# Side-chain swaps in a minibinder against dihydroorotase

The binder covered a surface of dihydroorotase from Bacteroidota made up of a helical stretch, neighboring loops and parts of strands. Lysines and arginines were plentiful there, alongside aromatic and small polar residues. All structures and outcomes described here were computed, and none was measured in an experiment.

Target sequence: MVLTFALTICSFTLFATNNPDVKEGDVLKIGKPIVKEYKHIKFPKSNFIIKRGGIVSYQNIVGSLVLVTGVKEKKDGTKIVKISRNDGGRFFGSHTVVKVDIDNALKSGELIVH

Starting minibinder, 90 residues: GYLYLDLRYNGRIYSYRIGYTEQLEDELERYLRRVLGDDDVNVDVQFEDDGDIDIVIVIEASNGRLYQIDLEADEDENYSYRIDFDELFQ

The two are predicted to dock like this:
């Protein structure tokens, strides 16, 4: 008589589904950078911000909501997403769209599932 | 690979090949400052790290207007683009 419970299978399946599948139209949140600057979100270069008379500071961008406006997978499997500010504004007063290495940005906490 | 650019302004086409994609920012800024007569033009060019060409170009003109161009290239050996500034600046 086989009365084996498959509880282990259910647990295994739940762990496998925790990775987000980022799609166009998703809203994400900007987390803290790994170091002093973001590594996986391609914000405007510091010299461009300075040339425009700006100050390079990330404290006002942490926690901002962003909209995924495009998704691309390169031949090597790297996933690149385009993001814009969810409020319709510009990143650092200039860029309406920036590109993100999405898997590494999520892994590092630079972007957070909202 | 090489980036082949056709830059159009006032009906004239300037064509060049760039062997280093990192030089595009300086070359484009210099070109635009020359053809516009505007030393306050600033350019930001973003490249991907992995050898594929995904380019976001932001241009600030002296009046504070901002223009953004998004270019993508296949990973083929060479790629070419035309940037029409007569249309962009309208």
């Amino acid at each position: 008589m086989v009365l084996t419970f498959a509880l282990t299978i259910c647990s295994f399946t739940l762990f496998a589904t925790n990775n987000p599948d980022v799609k166009e139209g998703d809203v994400l949140k900007i987390g803290k950078p790994i170091v002093k600057e973001y590594k996986h979100i391609k914000f405007p270069k510091s010299n461009f911000i300075i040339k425009r008379g700006g100050i390079v500071s990330y404290q006002n961008i942490v926690g901002s909501l962003v909209l995924v406006t495009g998704v691309k997978e390169k031949k090597d499997g790297t996933k690149i997403v385009k993001i814009s500010r969810n409020d319709g504004g510009r990143f650092f007063g200039s860029h309406t769209v920036v590109k993100v290495d999405i898997d590494n940005a999520l892994k590092s906490g630079e972007l957070i599932v909202h | 690979g090489y980036l082949y650019l056709d830059l159009r302004y006032n009906g004239r086409i300037y064509s060049y090949r760039i062997g280093y994609t990192e030089q595009l920012e300086d070359e484009l800024e210099r070109y635009l400052r020359r053809v516009l007569g505007d030393d306050d033009v600033n350019v930001d060019v973003q490249f991907e790290d992995d050898g594929d060409i995904d380019i976001v170009i932001v241009i600030e003109a002296s009046n504070g207007r901002l223009y953004q161009i998004d270019l993508e290239a296949d990973e083929d050996e060479n790629y070419s683009y035309r940037i029409d500034f007569d249309e962009l600046f309208q």

The binder faced the target mainly with helix 1 and strands 3, 4 and 5. Each variant was built on the best design up to that point, called the baseline, and compared with it. All swaps were in the binder.

## 1. D38L + V58I

The pair D38L + V58I was strongly favored by the calculation. Loop position 38 made no lasting contact with the target as either residue. On strand 4, V58 had rested against target F48 and H95, and the larger isoleucine reached S94 as well. Binder E25 also gained a hydrogen bond to target N47 and a salt bridge to K51, although some contacts elsewhere lapsed. Fuller packing may have helped, but the effects of the swaps could not be separated. Both entered the baseline.

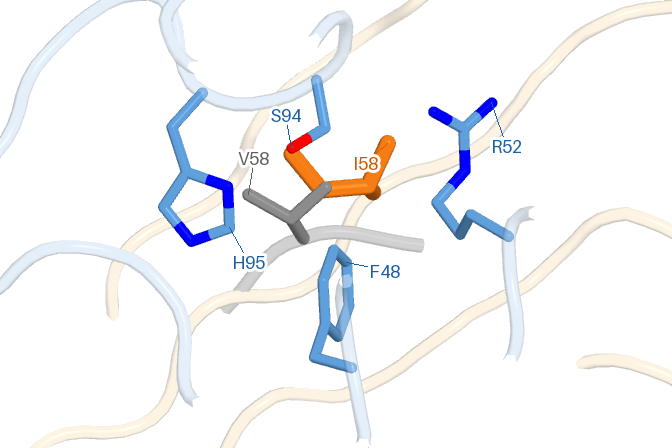
V58I beside target F48, R52, S94 and H95, with the old side chain gray, the new one orange and target residues blue. Each close-up shows one of several predicted models, with close polar atoms joined by dashes; a bond that most other predictions lack is treated as absent in the text.

## 2. E29H

E29H, in helix 1, was predicted to diminish binding sharply. The glutamate had formed a salt bridge with target K51, whereas histidine, shorter and mostly uncharged, found no steady partner. Hydrogen bonds from binder E25, V43 and D44 to the target also disappeared, suggesting that the charge pair helped to seat the surrounding interface. E29 stayed.

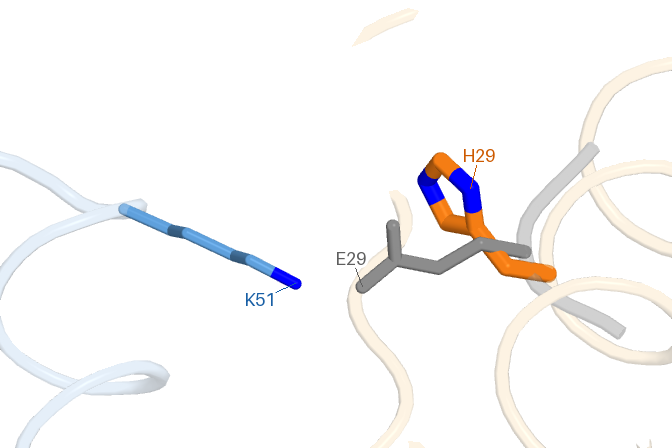
E29H with target K51.

## 3. E72Q

The swap E72Q on strand 5 left predicted binding about the same. Salt bridges to target K72 and K99 gave way to a hydrogen bond with K99. A neutral amide of similar size apparently served as well as the acid here. The baseline kept E72.

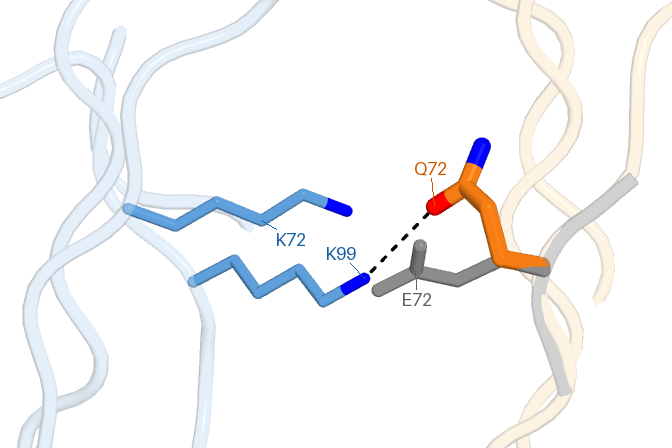
E72Q near target K72 and K99.

## 4. E25R

The calculation strongly disfavored E25R. From helix 1, glutamate had paired with target K45 and K51 and hydrogen-bonded to N47. Arginine gave up these contacts and placed a positive charge near K51, while binder V43 and D44 lost contacts with the same lysines. Replacing attraction with repulsion was the likely cause, and the swap was dropped.

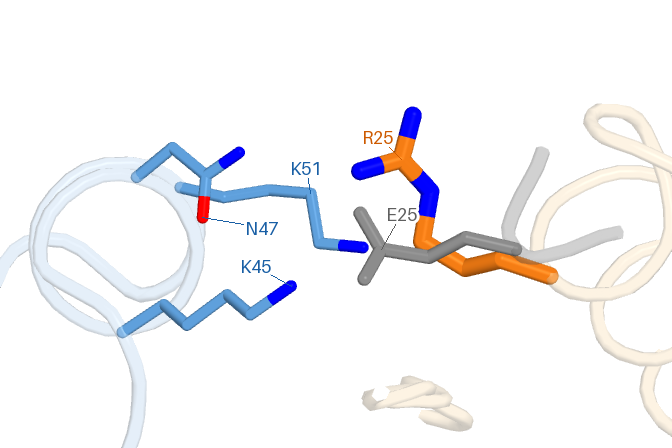
E25R alongside target K45, N47 and K51.

## 5. Q46M

With Q46M on strand 3, binding was predicted to diminish greatly. Glutamine had hydrogen-bonded to the backbone of target F43 and lain against K45. Methionine lacks the amide for that bond, which may explain the loss, but the variant could not be placed reliably on the target, so its contacts remained unknown. Q46 was retained.

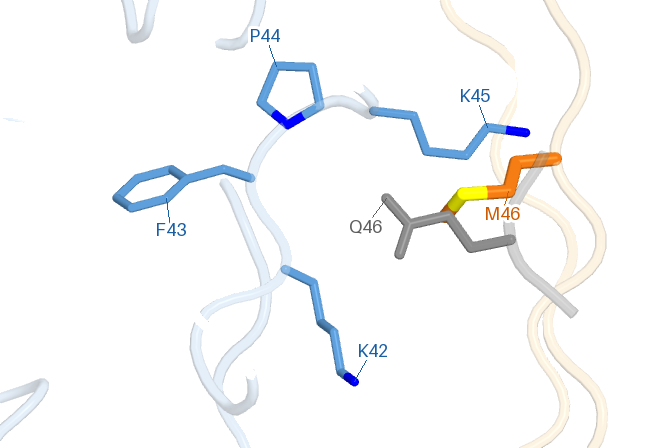
Q46M laid onto the earlier design's pose, with target K42, F43, P44 and K45.

## 6. I58V + L66P

Together, I58V + L66P were disfavored by the calculation. Valine at 58 touched target S94 but no longer F48 or H95. On strand 5, proline at 66 still lay against target R90 but lost leucine's backbone hydrogen bond to it. Proline has no backbone NH and fits poorly in most strands, so either swap could have been responsible. Neither was carried forward.

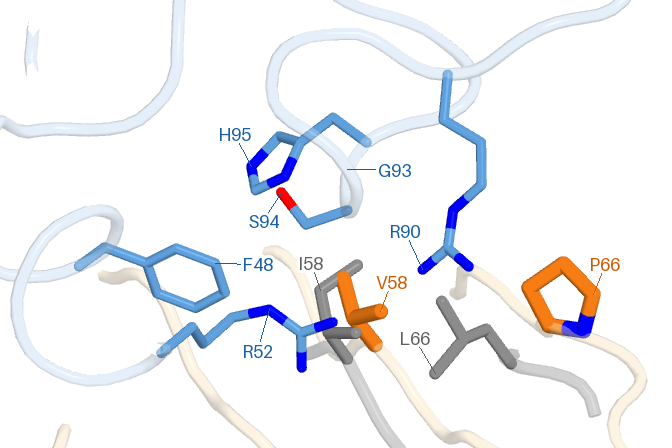
I58V + L66P among target F48, R52, R90, G93, S94 and H95.

## 7. I58S

I58S was heavily disfavored by the calculation. Serine formed a hydrogen bond to the backbone of target S94 in place of isoleucine's packing against F48, S94 and H95. Binder N42, L66 and Q68 picked up contacts, while E25, V43 and D44 lost hydrogen bonds. The small polar side chain probably left the target's rings poorly covered, and I58 stayed.

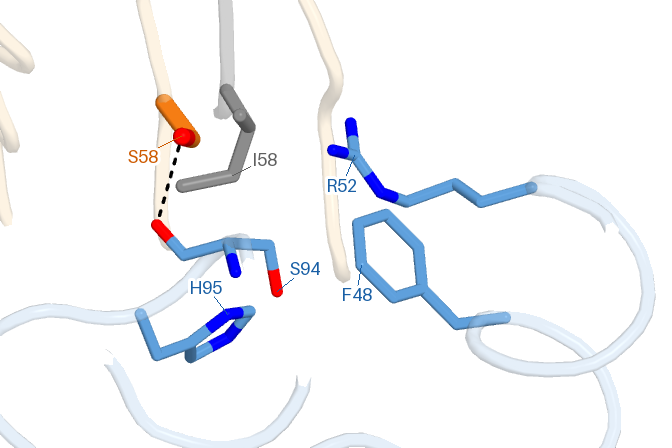
I58S facing target F48, R52, S94 and H95.

## 8. I58N

The variant I58N was predicted to diminish binding by a wide margin. Like serine, asparagine bonded to the backbone of target S94 and lost the packing on F48 and H95. Because it is closer to isoleucine in size, the result suggested that nonpolar character mattered as well as volume. The baseline was unchanged.

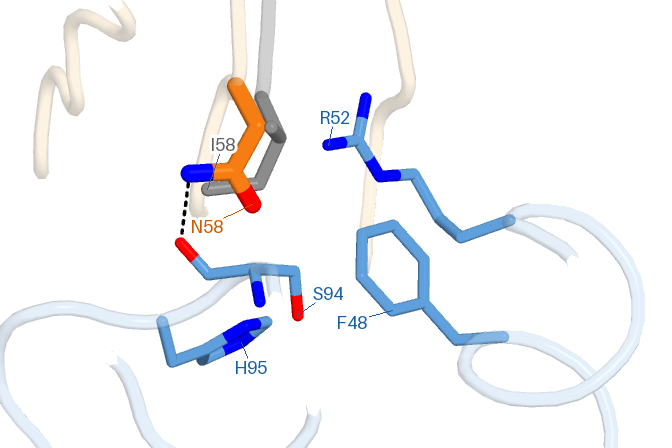
I58N with target F48, R52, S94 and H95.

## 9. I58Q

For I58Q, the calculation predicted greatly diminished binding. It gave no trustworthy arrangement of the complex, so glutamine's contacts could not be compared with isoleucine's. The outcome was consistent with a polar group being ill suited to the patch around target F48 and H95. Isoleucine remained.

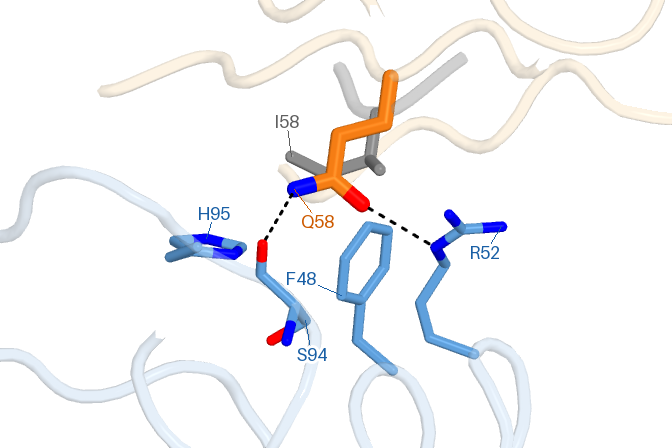
I58Q and target F48, R52, S94 and H95.

## 10. L66Q

L66Q was disfavored by the calculation. Glutamine stayed against target R90 and hydrogen-bonded to R52, R90 and the backbone of S94. However, leucine's backbone bond to R90 was gone, as was the bond from binder E25 to target N47. Polar groups must shed water to enter an interface, and the new bonds may not have repaid that cost. L66 was kept.

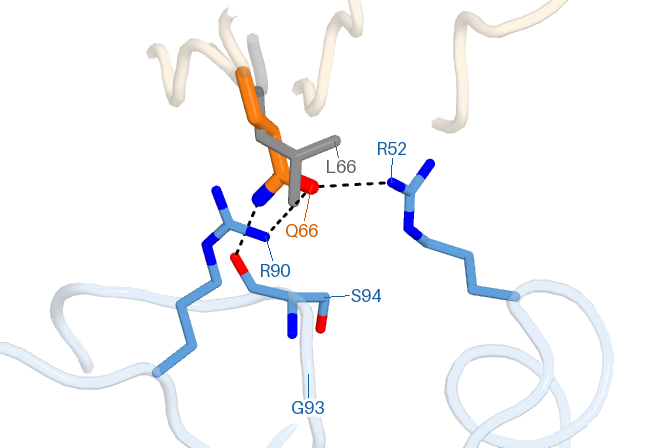
L66Q near target R52, R90, G93 and S94.

## 11. N42W

N42W, on strand 3, was predicted to boost binding. Asparagine and tryptophan both lay against target F48, K51 and R52. The broad indole ring probably covered more of the phenylalanine and the long basic side chains, and aromatic faces can also attract positive charges. W42 joined the baseline.

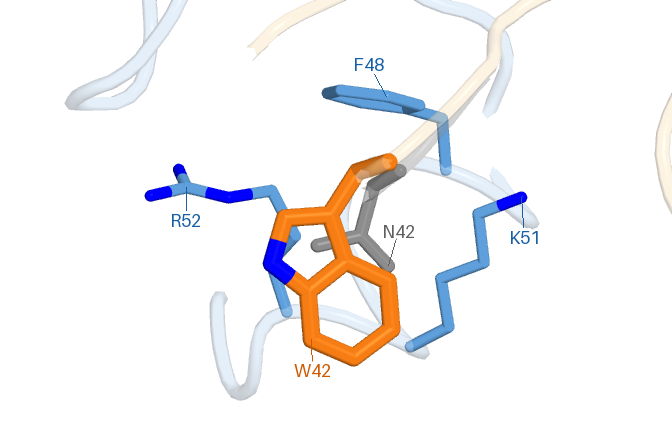
N42W against target F48, K51 and R52.

## 12. W42D

The calculation disfavored W42D. Aspartate still touched target F48, K51 and R52, and it added a salt bridge to R52. That charge pair apparently could not replace the large ring, in keeping with the lower rank of the similarly small asparagine. The baseline retained W42.

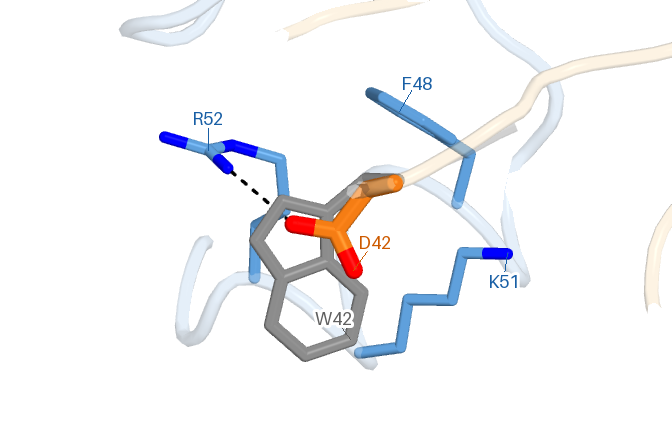
W42D beside target F48, K51 and R52.

## 13. E29M

Introducing E29M was predicted to diminish binding. The salt bridge to target K51 vanished, and methionine made no persistent contact in its place. As with histidine, binder E25 lost its hydrogen bond to target N47, and binder V43 its backbone bond to K51. A long, flexible side chain was thus no substitute, which pointed to the negative charge as the useful feature. The swap was set aside.

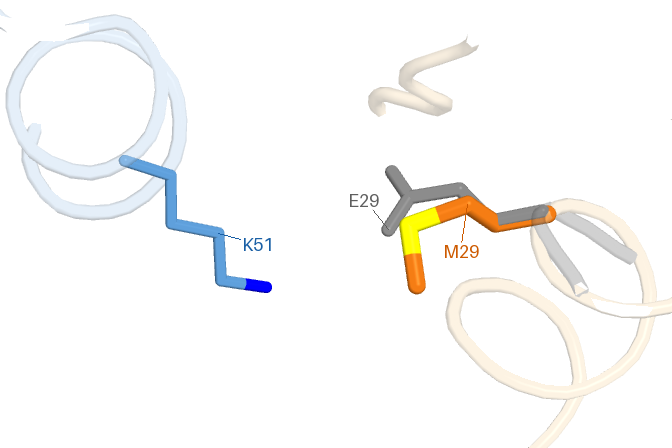
E29M with target K51.

## 14. V56T + L66I

V56T + L66I made no appreciable difference to predicted binding. On strand 4, threonine rested against target H95 as the similarly shaped valine had. Isoleucine at 66 preserved both the packing and the backbone hydrogen bond with target R90. Both swaps looked conservative, although offsetting effects could not be excluded, and neither was adopted.

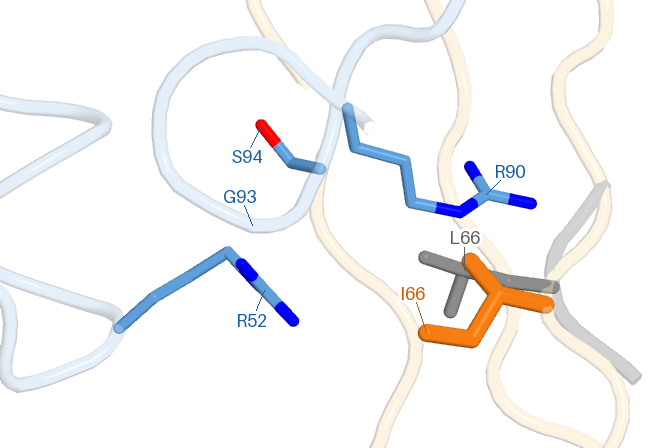
L66I near target R52, R90, G93 and S94.

## 15. D74E

D74E was neither favored nor disfavored by the calculation. In the baseline, this strand 5 aspartate had no stable partner on the target, and the longer glutamate found none either. With the charge also preserved, little changed at the interface. D74 stayed.

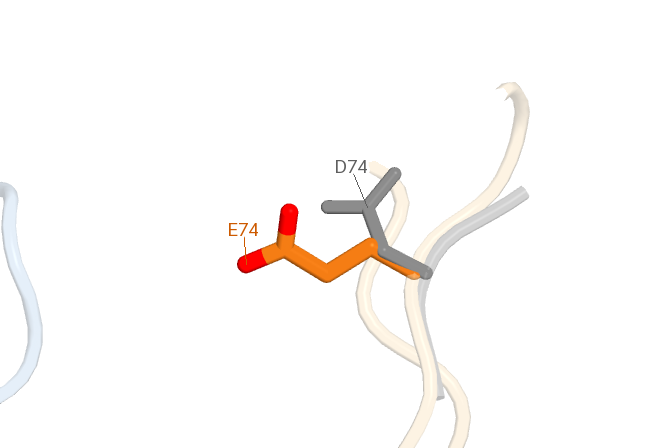
D74E, with no target residue close enough to be drawn.

## 16. L38R

The loop swap L38R was predicted to boost binding. Neither leucine nor arginine held a contact with the target, so direct contacts did not explain the gain. Elsewhere, binder E60 gained salt bridges to target R52 and R90, and binder D44 came against H95, while binder L66 lost its backbone bond to R90. An indirect effect on the binder's shape or seating was possible. R38 was carried forward.

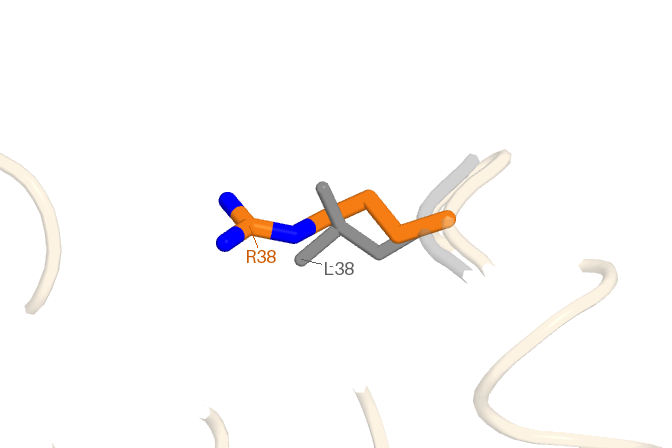
L38R, with no target residue near enough to show.

## The final design and what the target wants

The best design overall carried D38R + N42W + V58I relative to the start. The calculation favored it strongly over the starting binder and modelled its interface with confidence.

Final sequence: GYLYLDLRYNGRIYSYRIGYTEQLEDELERYLRRVLGRDDVWVDVQFEDDGDIDIVIIIEASNGRLYQIDLEADEDENYSYRIDFDELFQ

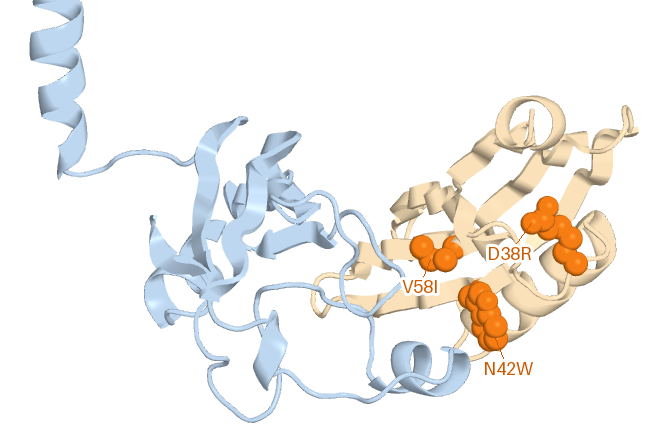
The whole final complex, with the target pale blue, the binder pale orange and side chains that differ from the start as orange spheres.

The predictions favored a binder that combined nonpolar packing around target F48 with well-placed acids. Position 58 did best with isoleucine against target F48, S94 and H95, and position 42 with a large aromatic ring across F48, K51 and R52. Helix 1 called for glutamates at 25 and 29, facing target K51 and, for E25, K45 as well. Glutamine was preferred at 46, where it reached the backbone of target F43. Position 66 suited leucine, and apparently isoleucine, against target R90. Arginine was favored at 38 for no evident reason, while binder positions 56, 72 and 74 tolerated the conservative swaps tried.

The predictions argued against polar residues at 58, small ones at 42, methionine at 46, a positive charge at 25, loss of the acid at 29, and glutamine or possibly proline at 66. Even on this basic surface, they disfavored trading a well-packed nonpolar side chain at 42, 58 or 66 for a new hydrogen bond or salt bridge.